Engineer: What is the target?

Analyst: It is a DUF1700 domain-containing protein from Streptococcus equi, possibly just one domain of it. The site is mostly helical, with hydrophobic and aromatic side chains among acidic ones.

Engineer: The target sequence is: MTKQDFLDKLKQQINHLPQKDYQEIIDHFTEYFDEAGPDHEQAILKELGNPEDIAKELLKALDLPEKNRRR

The starting nanobody, numbered sequentially like the target rather than by an antibody scheme, is: QVQLVESGGGLVQAGGSLRLSCAASGISLMLATLAWYRQDPGKQRALVARINMLSRTNYDDSVKGRFTISRDNAKNTVHLQMNSLKPEDTAVYYCNAESVFTGQEYWGQGTQVTVSS

In silico complex, binder last:
């Protein structure tokens, strides 16, 4: 999985959020990858794991609505 | 291998200010939720201030407007600016970090804050 594949999948999991929250999350991960540099990209992708699972944990930690269907 | 080290505590008169600092090693704070807790003798630690990965903050009502939590991801530090201190703010203050990925919590050893009348 590439950095762009990870970011694209993450975007799909958070595209229900208000634009401000959406953009802040994407910018944060972009900065995290950019500060580490291309040589560490694959190690970071392994550490982050599945973007769908990360999105769920991130939304909980940020007190943001999950992409859950209504009952 | 993960270590959080608090500093900046001490004795101060009521109405004064202190700035607490917490330096992390062995963990990047960029992907963590950070907090300051206080502990009174015989009680459980209580949340004072929290700052999430996107720098959004929450405060206990007793400190709103007087305390400010901030993070410096480049220096791997978190701070608590404590203004308008009251004797009731006397406690041991602990730095806390929780990894977004693992949910693992890390704690410092605490720093004493004493506010005299």
């Amino acid at each position: 999985m590439t950095k762009q594949d990870f970011l694209d999948k993450l975007k799909q999991q958070i595209n229900h959020l208000p634009q401000k929250d959406y953009q802040e999350i994407i910018d944060h991960f972009t900065e995290y990858f950019d500060e580490a540099g291309p040589d560490h990209e694959q190690a970071i992708l392994k550490e982050l794991g599945n973007p769908e699972d990360i999105a769920k944990e991130l939304l909980k930690a940020l007190d943001l609505p999950e992409k859950n269907r209504r009952r | 291998q993960v270590q959080l080290v608090e500093s900046g505590g001490g004795l101060v008169q009521a109405g004064g200010s202190l700035r607490l600092s917490c330096a992390a090693s062995g963990i990047s704070l960029m992907l963590a939720t950070l907090a300051w807790y206080r502990q009174d003798p015989g009680k459980q630690r209580a949340l004072v201030a929290r700052i999430n990965m996107l720098s959004r903050t929450n405060y206990d009502d007793s400190v709103k407007g007087r305390f400010t939590i901030s993070r410096d991801n480049a220096k791997n530090t978190v701070h608590l600016q404590m203004n308008s201190l009251k004797p009731e703010d006397t406690a041991v203050y602990y730095c806390n970090a929780e990894s977004v990925f693992t949910g693992q919590e890390y704690w410092g050893q605490g720093t004493q804050v004493t506010v005299s009348s």

How do they meet?

Analyst: All structures and binding effects here are computed predictions, not measurements. The nanobody's CDR1 lies against the target's His28, Glu31 and Tyr32. CDR2 reaches target Asp21, Glu24, His28, Leu58 and Leu62, while CDR3 covers target Leu48, Ile54, Leu58 and Ala61.

Engineer: Every edit is in the nanobody. Take Ser28Gly + Asn52Pro + Leu54Met + Phe101Met. Ser28 grazes target Tyr32, Asn52 touches Leu62, Leu54 meets Glu24, His28 and Leu62, and Phe101 covers Leu48 and Ile54.

Analyst: This mutant ranks lower than the start and has no reliable pose. Glycine and proline may disturb the loops, but the edits can't be separated.

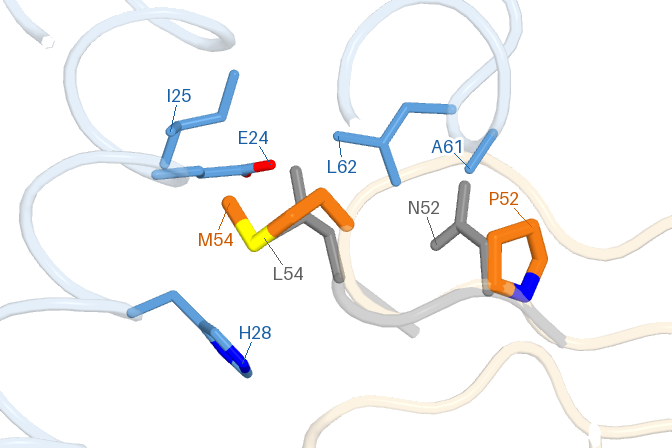
Leu54Met and Asn52Pro are overlaid on the earlier pose near target Glu24, His28 and Leu62, with old side chains gray, new ones orange and target residues blue. Here and below, any dashes link polar atoms that lie close in one sampled model; the discussion ignores those that don't recur across predictions.

Engineer: What about Leu31Val + Arg56Ser + Val100Pro + Phe101Leu? Leu31 touches target Tyr32, Arg56 forms salt bridges with Asp21 and Glu24, Val100 meets Leu58 and Ala61, and Phe101 is as before.

Analyst: It also ranks lower, and its placement is uncertain. Losing the charge and shrinking hydrophobic side chains could both matter.

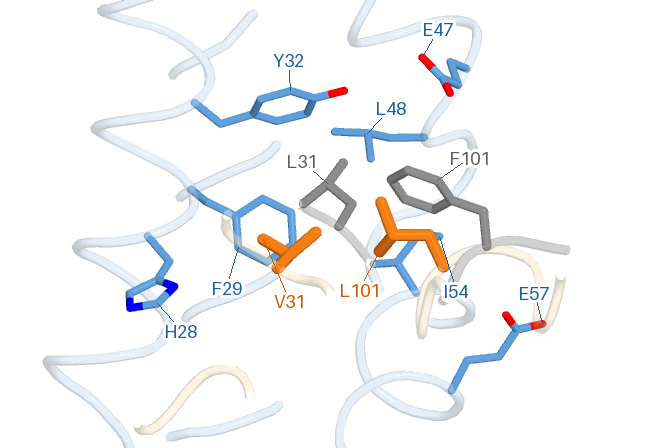
Phe101Leu and Leu31Val are shown with target Phe29, Tyr32, Leu48 and Ile54.

Engineer: And Ser28Arg + Leu54Ile, at the light contact with target Tyr32 and the packing against Glu24, His28 and Leu62?

Analyst: The pair ranks lower, without a dependable pose. Arginine's bulk or isoleucine's branching near the backbone might fit poorly.

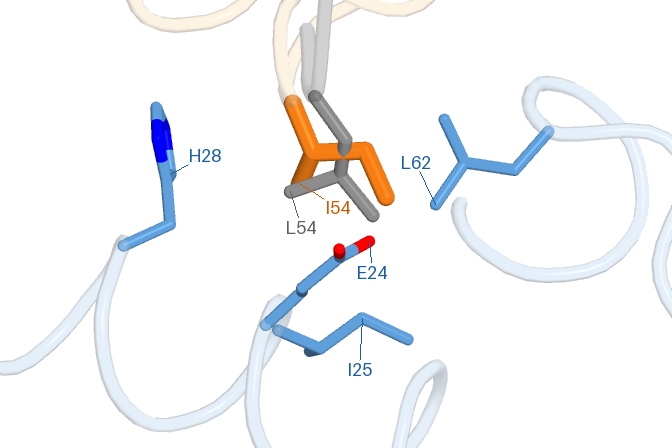
Leu54Ile appears beside target Glu24, Ile25, His28 and Leu62.

Engineer: How does Leu31Tyr fare alone, replacing the leucine against target Tyr32?

Analyst: Lower, with no convincing docked arrangement. A larger ring with a polar tip may not fit that space.

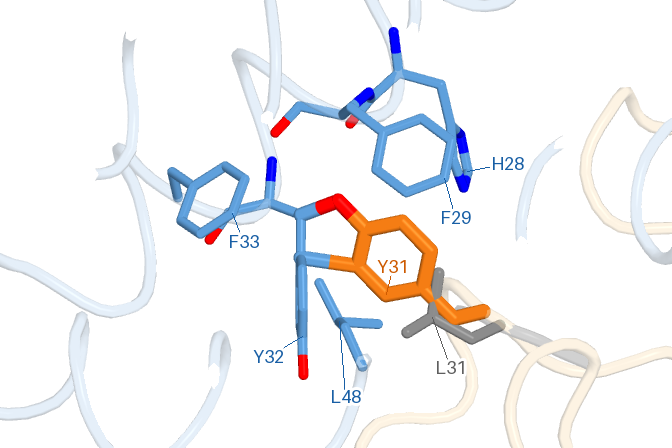
Leu31Tyr is drawn among target His28, Phe29 and Tyr32.

Engineer: Consider Met30Arg + Asn58Lys. Met30 lies against target His28, Glu31 and Tyr32, with a backbone hydrogen bond to His28. Asn58, in CDR2, has no stable contact.

Analyst: This ranks higher and becomes the running best. Arg30 keeps those partners and adds a salt bridge to target Glu35, while Lys58 makes no lasting contact. The nanobody's Leu31 gains target His28 and Phe29, and its Met53 gains a backbone hydrogen bond to His28, though Leu54 loses His28 and Arg56 loses Glu24. Arginine plausibly suits this spot by packing with its stem and pairing with its tip, but neither edit is isolated.

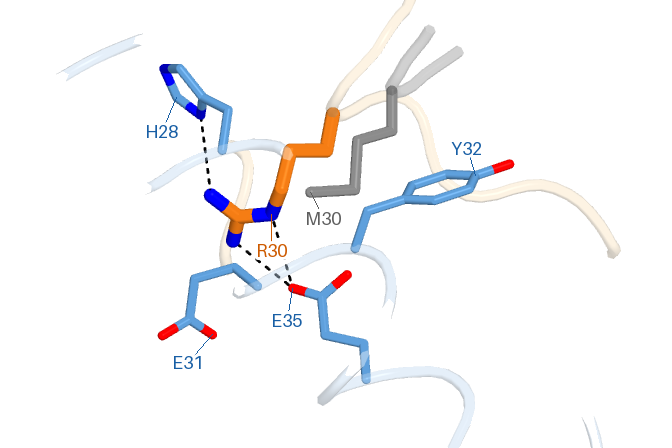
Met30Arg is shown with target His28, Glu31, Tyr32 and Glu35.

Engineer: With both carried forward, what does Val100Leu do? The valine rests on target Leu58.

Analyst: The mutant ranks lower. Leucine keeps target Leu58 and adds Glu57, so its extra length may be spent against a charged neighbor.

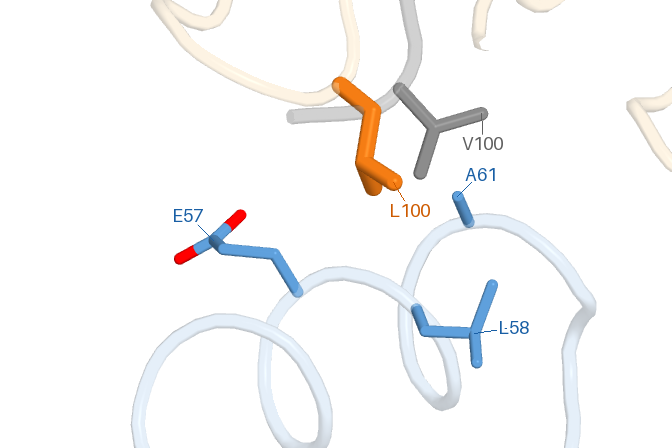
Val100Leu sits near target Glu57, Leu58 and Ala61.

Engineer: Take Arg30Ser + Leu54Ala + Arg56Leu + Thr102Ser. Arg30 spans target His28 to Glu35, Leu54 touches Glu24, Ile25 and Leu62, Arg56 pairs with Asp21, and Thr102 has no regular partner.

Analyst: It ranks far lower, with no trustworthy pose. Stripping positive charges and packing together probably removes too much support.

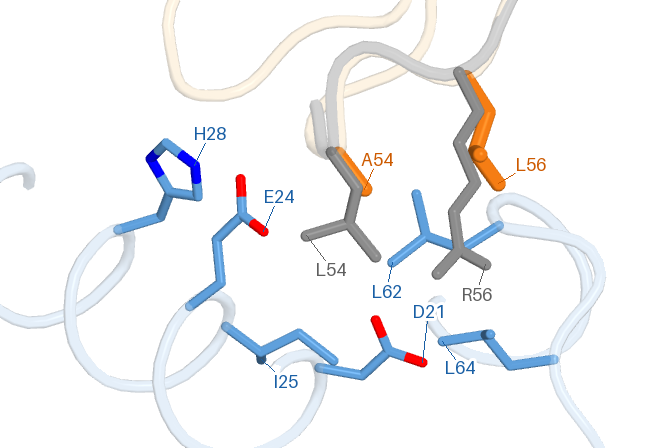
Leu54Ala and Arg56Leu are laid onto the earlier pose near target Asp21, Glu24, Ile25 and Leu62.

Engineer: And Met53Lys + Leu54Asp? Met53 nestles among target Ile25, His28, Phe29, Leu58 and Leu62, with Leu54 alongside.

Analyst: Again far lower, and the docking is unresolved. Charges are probably costly in this hydrophobic patch, and aspartate could repel target Glu24.

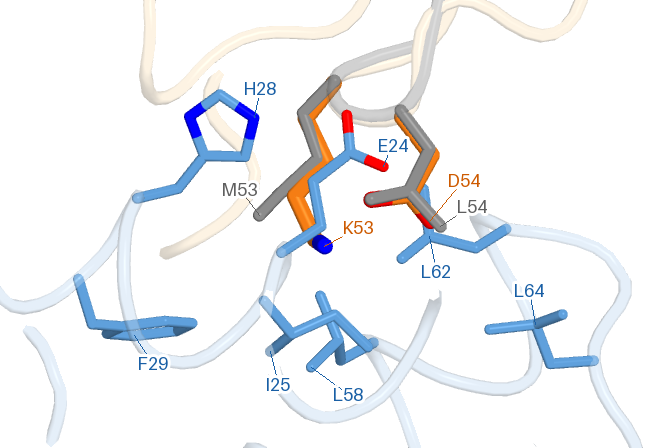
Met53Lys and Leu54Asp are superimposed on the earlier pose by target Glu24, Ile25, Phe29 and Leu62.

Engineer: What of Arg56Tyr, at the salt bridge to target Asp21?

Analyst: That edit alone ranks far lower and leaves the pose uncertain. Tyrosine can't supply the charge pairing, which suggests that it matters.

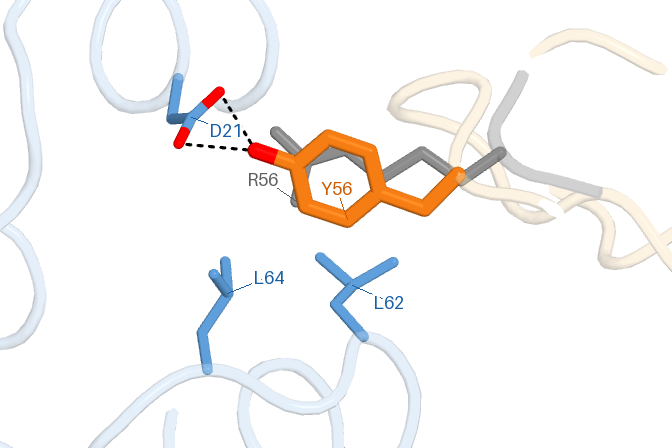
Arg56Tyr is drawn with target Asp21, Leu62 and Leu64.

Engineer: Gly103Asp changes a CDR3 residue with no stable target contact. How does it rank?

Analyst: Higher, so it joins the running best. Asp103 finds no partner either, while the nanobody's Val100 trades target Leu58 for Glu57. The contacts don't explain the gain, though replacing glycine might restrain the loop.

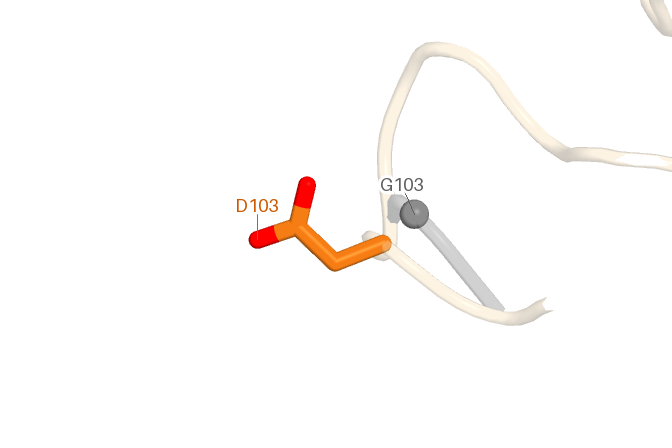
Gly103Asp is shown with no target residue close enough to draw.

Engineer: And Thr57Ala, in CDR2, where the threonine has no consistent target partner?

Analyst: It ranks far lower. Alanine makes no contact either. The nanobody's arginines gain salt bridges to target Glu31 and Glu24, but Ser28, Leu31 and Met53 lose packing against target Tyr32, His28 and Ile25, respectively. The loops may be seated differently.

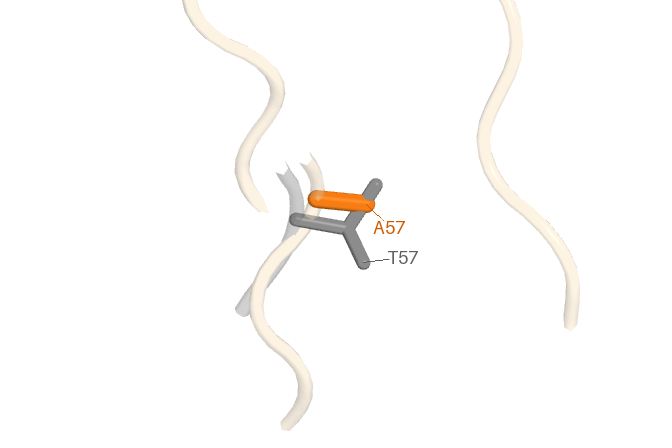
Thr57Ala appears without any nearby target residue.

Engineer: What about Ser99Gly, at a CDR3 position that also lacks a steady partner?

Analyst: This mutant ranks far lower too. Gly99 stays out of contact. The nanobody's Phe101 gains target Leu58, but Arg30 loses its packing on His28 and Val100 loses Glu57. An indirect change in loop shape is plausible.

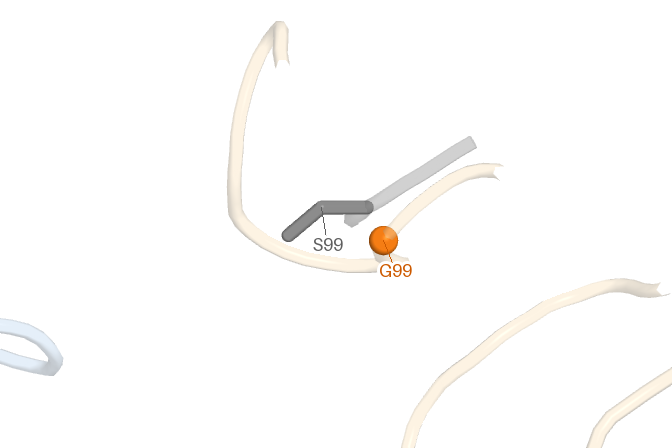
Ser99Gly is drawn with no target residue in range.

Engineer: Consider Val100Leu + Gln104Ala. Val100 now touches target Glu57 and Ala61, and Gln104 has no lasting contact.

Analyst: The combination ranks lower. Leu100 meets target Leu58 and Ala61, and Ala104 has no partner. Those contacts give no clear reason.

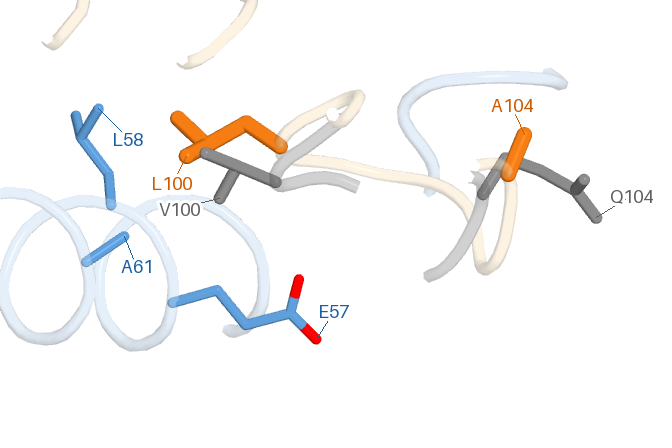
Val100Leu, from the Val100Leu + Gln104Ala mutant, is shown by target Glu57, Leu58 and Ala61.

Engineer: And Val100Leu by itself, starting from those same valine contacts?

Analyst: Far lower than the running best. Leucine touches only target Leu58, so it may be poorly seated in this version of the loop.

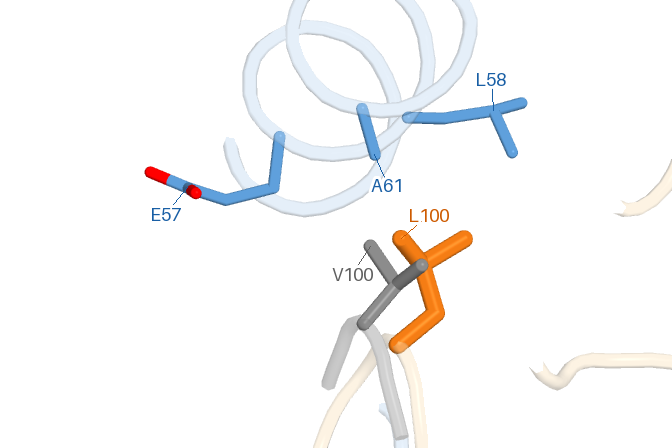
Val100Leu alone is shown beside target Glu57, Leu58 and Ala61.

Engineer: What about Thr57Ala + Ser99Gly + Val100Leu + Phe101Thr? Thr57 and Ser99 lack stable contacts, Val100 touches target Glu57 and Ala61, and Phe101 covers Phe29, Leu48 and Ile54.

Analyst: It ranks far higher, and all four edits enter the running best. Leu100 now lies against target Phe29, Ile54 and Leu58, while Thr101 only brushes Glu47 and Ile54. Ala57 and Gly99 remain out of contact. The nanobody's Lys58 gains a salt bridge to target Asp63, Gln104 a hydrogen bond to Glu47, and Arg30 packing against Glu35.

Three of these edits rank far lower singly, so context matters. Removing phenylalanine may let leucine take over the hydrophobic patch, perhaps helped by glycine's flexibility. Phe101Thr is never tested alone, so it can't take the credit.

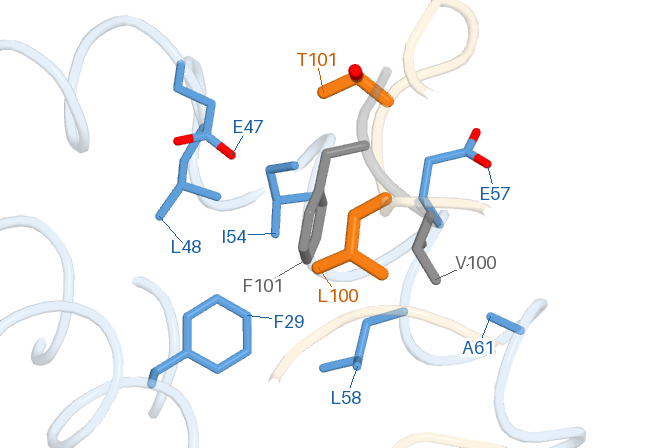
Val100Leu and Phe101Thr are shown with target Phe29, Glu47, Ile54 and Leu58.

Engineer: On that background, how does Leu31Ala fare? The leucine touches target His28, Phe29 and Tyr32.

Analyst: The mutant ranks far lower. Alanine merely grazes target Leu48, and the nanobody's Ser28 and Arg30 lose packing, despite some new contacts elsewhere. With the tyrosine result, this suggests a space sized for leucine.

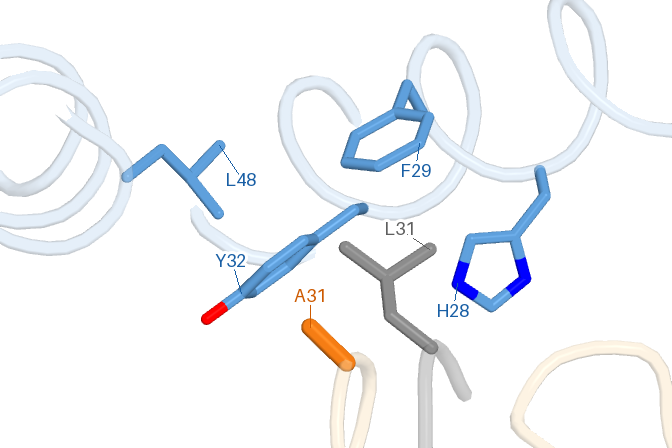
Leu31Ala is drawn among target His28, Phe29, Tyr32 and Leu48.

Engineer: And Arg56Lys + Gln104Tyr? Arg56 pairs with target Asp21, and Gln104 hydrogen-bonds to Glu47.

Analyst: Together they rank far lower. Lys56 holds no stable contact, and Tyr104 leans on target Glu47 without the hydrogen bond. Lysine may lack arginine's reach, though either loss could be responsible.

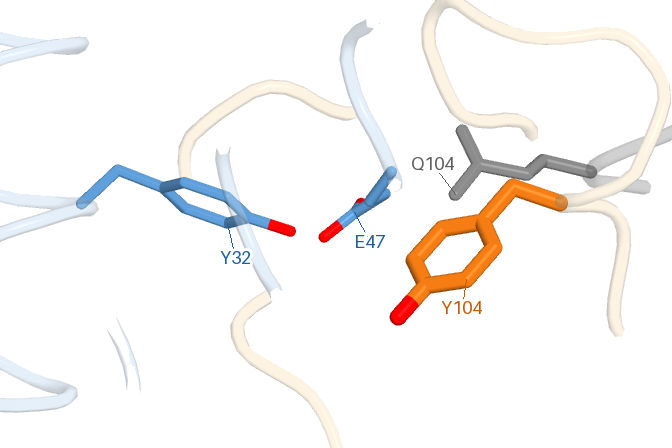
Gln104Tyr appears near target Tyr32 and Glu47.

Engineer: What does Leu100Trp do, where leucine meets target Phe29, Ile54 and Leu58?

Analyst: It ranks far lower. Tryptophan keeps target Ile54 and Leu58 but swaps Phe29 for Leu48. The nanobody's Gln104 loses its hydrogen bond, and Arg30 and Leu31 lose some packing. The bulky ring probably shifts the fit, and new salt bridges to target Glu24 and Glu31 don't compensate.

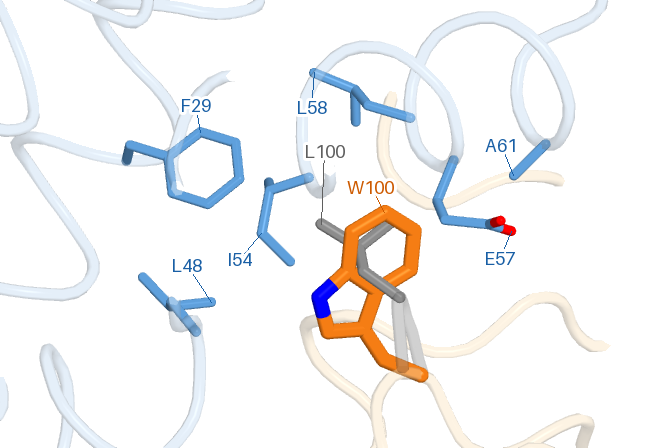
Leu100Trp is shown with target Phe29, Leu48, Ile54 and Leu58.

Engineer: Take Met53Asn + Leu100Ala + Thr101Phe + Gln104Tyr. Met53 and Leu100 both contact target Phe29 and Leu58, Thr101 brushes Glu47 and Ile54, and Gln104 bonds to Glu47.

Analyst: This ranks far lower, with no credible pose. The likely cost is losing the central hydrophobic side chains, although no single edit can be blamed.

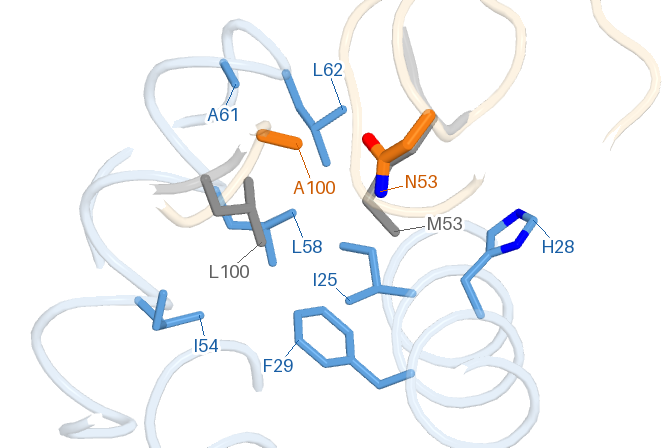
Met53Asn and Leu100Ala are overlaid on the earlier pose near target Ile25, Phe29, Ile54 and Leu58.

Engineer: Which design is best overall?

Analyst: The one carrying Met30Arg + Thr57Ala + Asn58Lys + Ser99Gly + Val100Leu + Phe101Thr + Gly103Asp. It ranks far higher than the start, and its interface is predicted with confidence.

Its sequence is: QVQLVESGGGLVQAGGSLRLSCAASGISLRLATLAWYRQDPGKQRALVARINMLSRAKYDDSVKGRFTISRDNAKNTVHLQMNSLKPEDTAVYYCNAEGLTTDQEYWGQGTQVTVSS

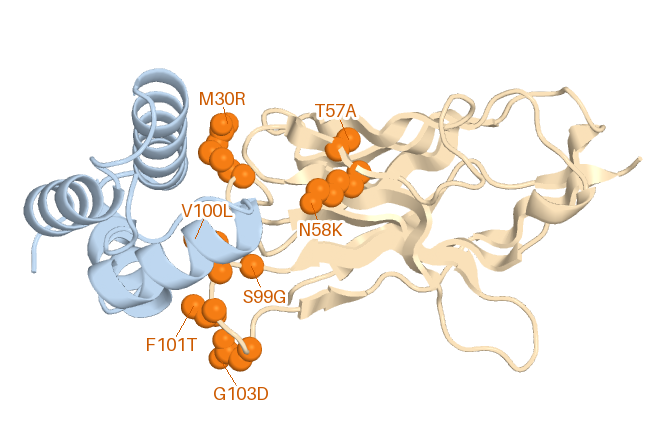
The whole final complex shows the target in pale blue and the binder in pale orange, with side chains that differ from the start as orange spheres.

Engineer: So what does this target want from a binder?

Analyst: The predictions favor flexible or medium-sized hydrophobic side chains at the center. Binder Leu31, Met53 and Leu100 converge on target Phe29 and cover neighboring His28, Tyr32, Ile54 and Leu58, while binder Leu54 packs against target Leu62. Leucine at binder position 100 is favored only in the company of Ala57, Gly99 and Thr101.

Around that center, they favor positive or hydrogen-bonding side chains facing the target's acids: Arg30 to Glu35, Arg56 to Asp21, Lys58 to Asp63 and Gln104 to Glu47.

They disfavor tyrosine or alanine at binder position 31, tryptophan at 100, charges placed together at 53 and 54, and replacing Arg56. Extra salt bridges don't appear to repay lost packing, and even residues without target contacts need judging together with their neighbors.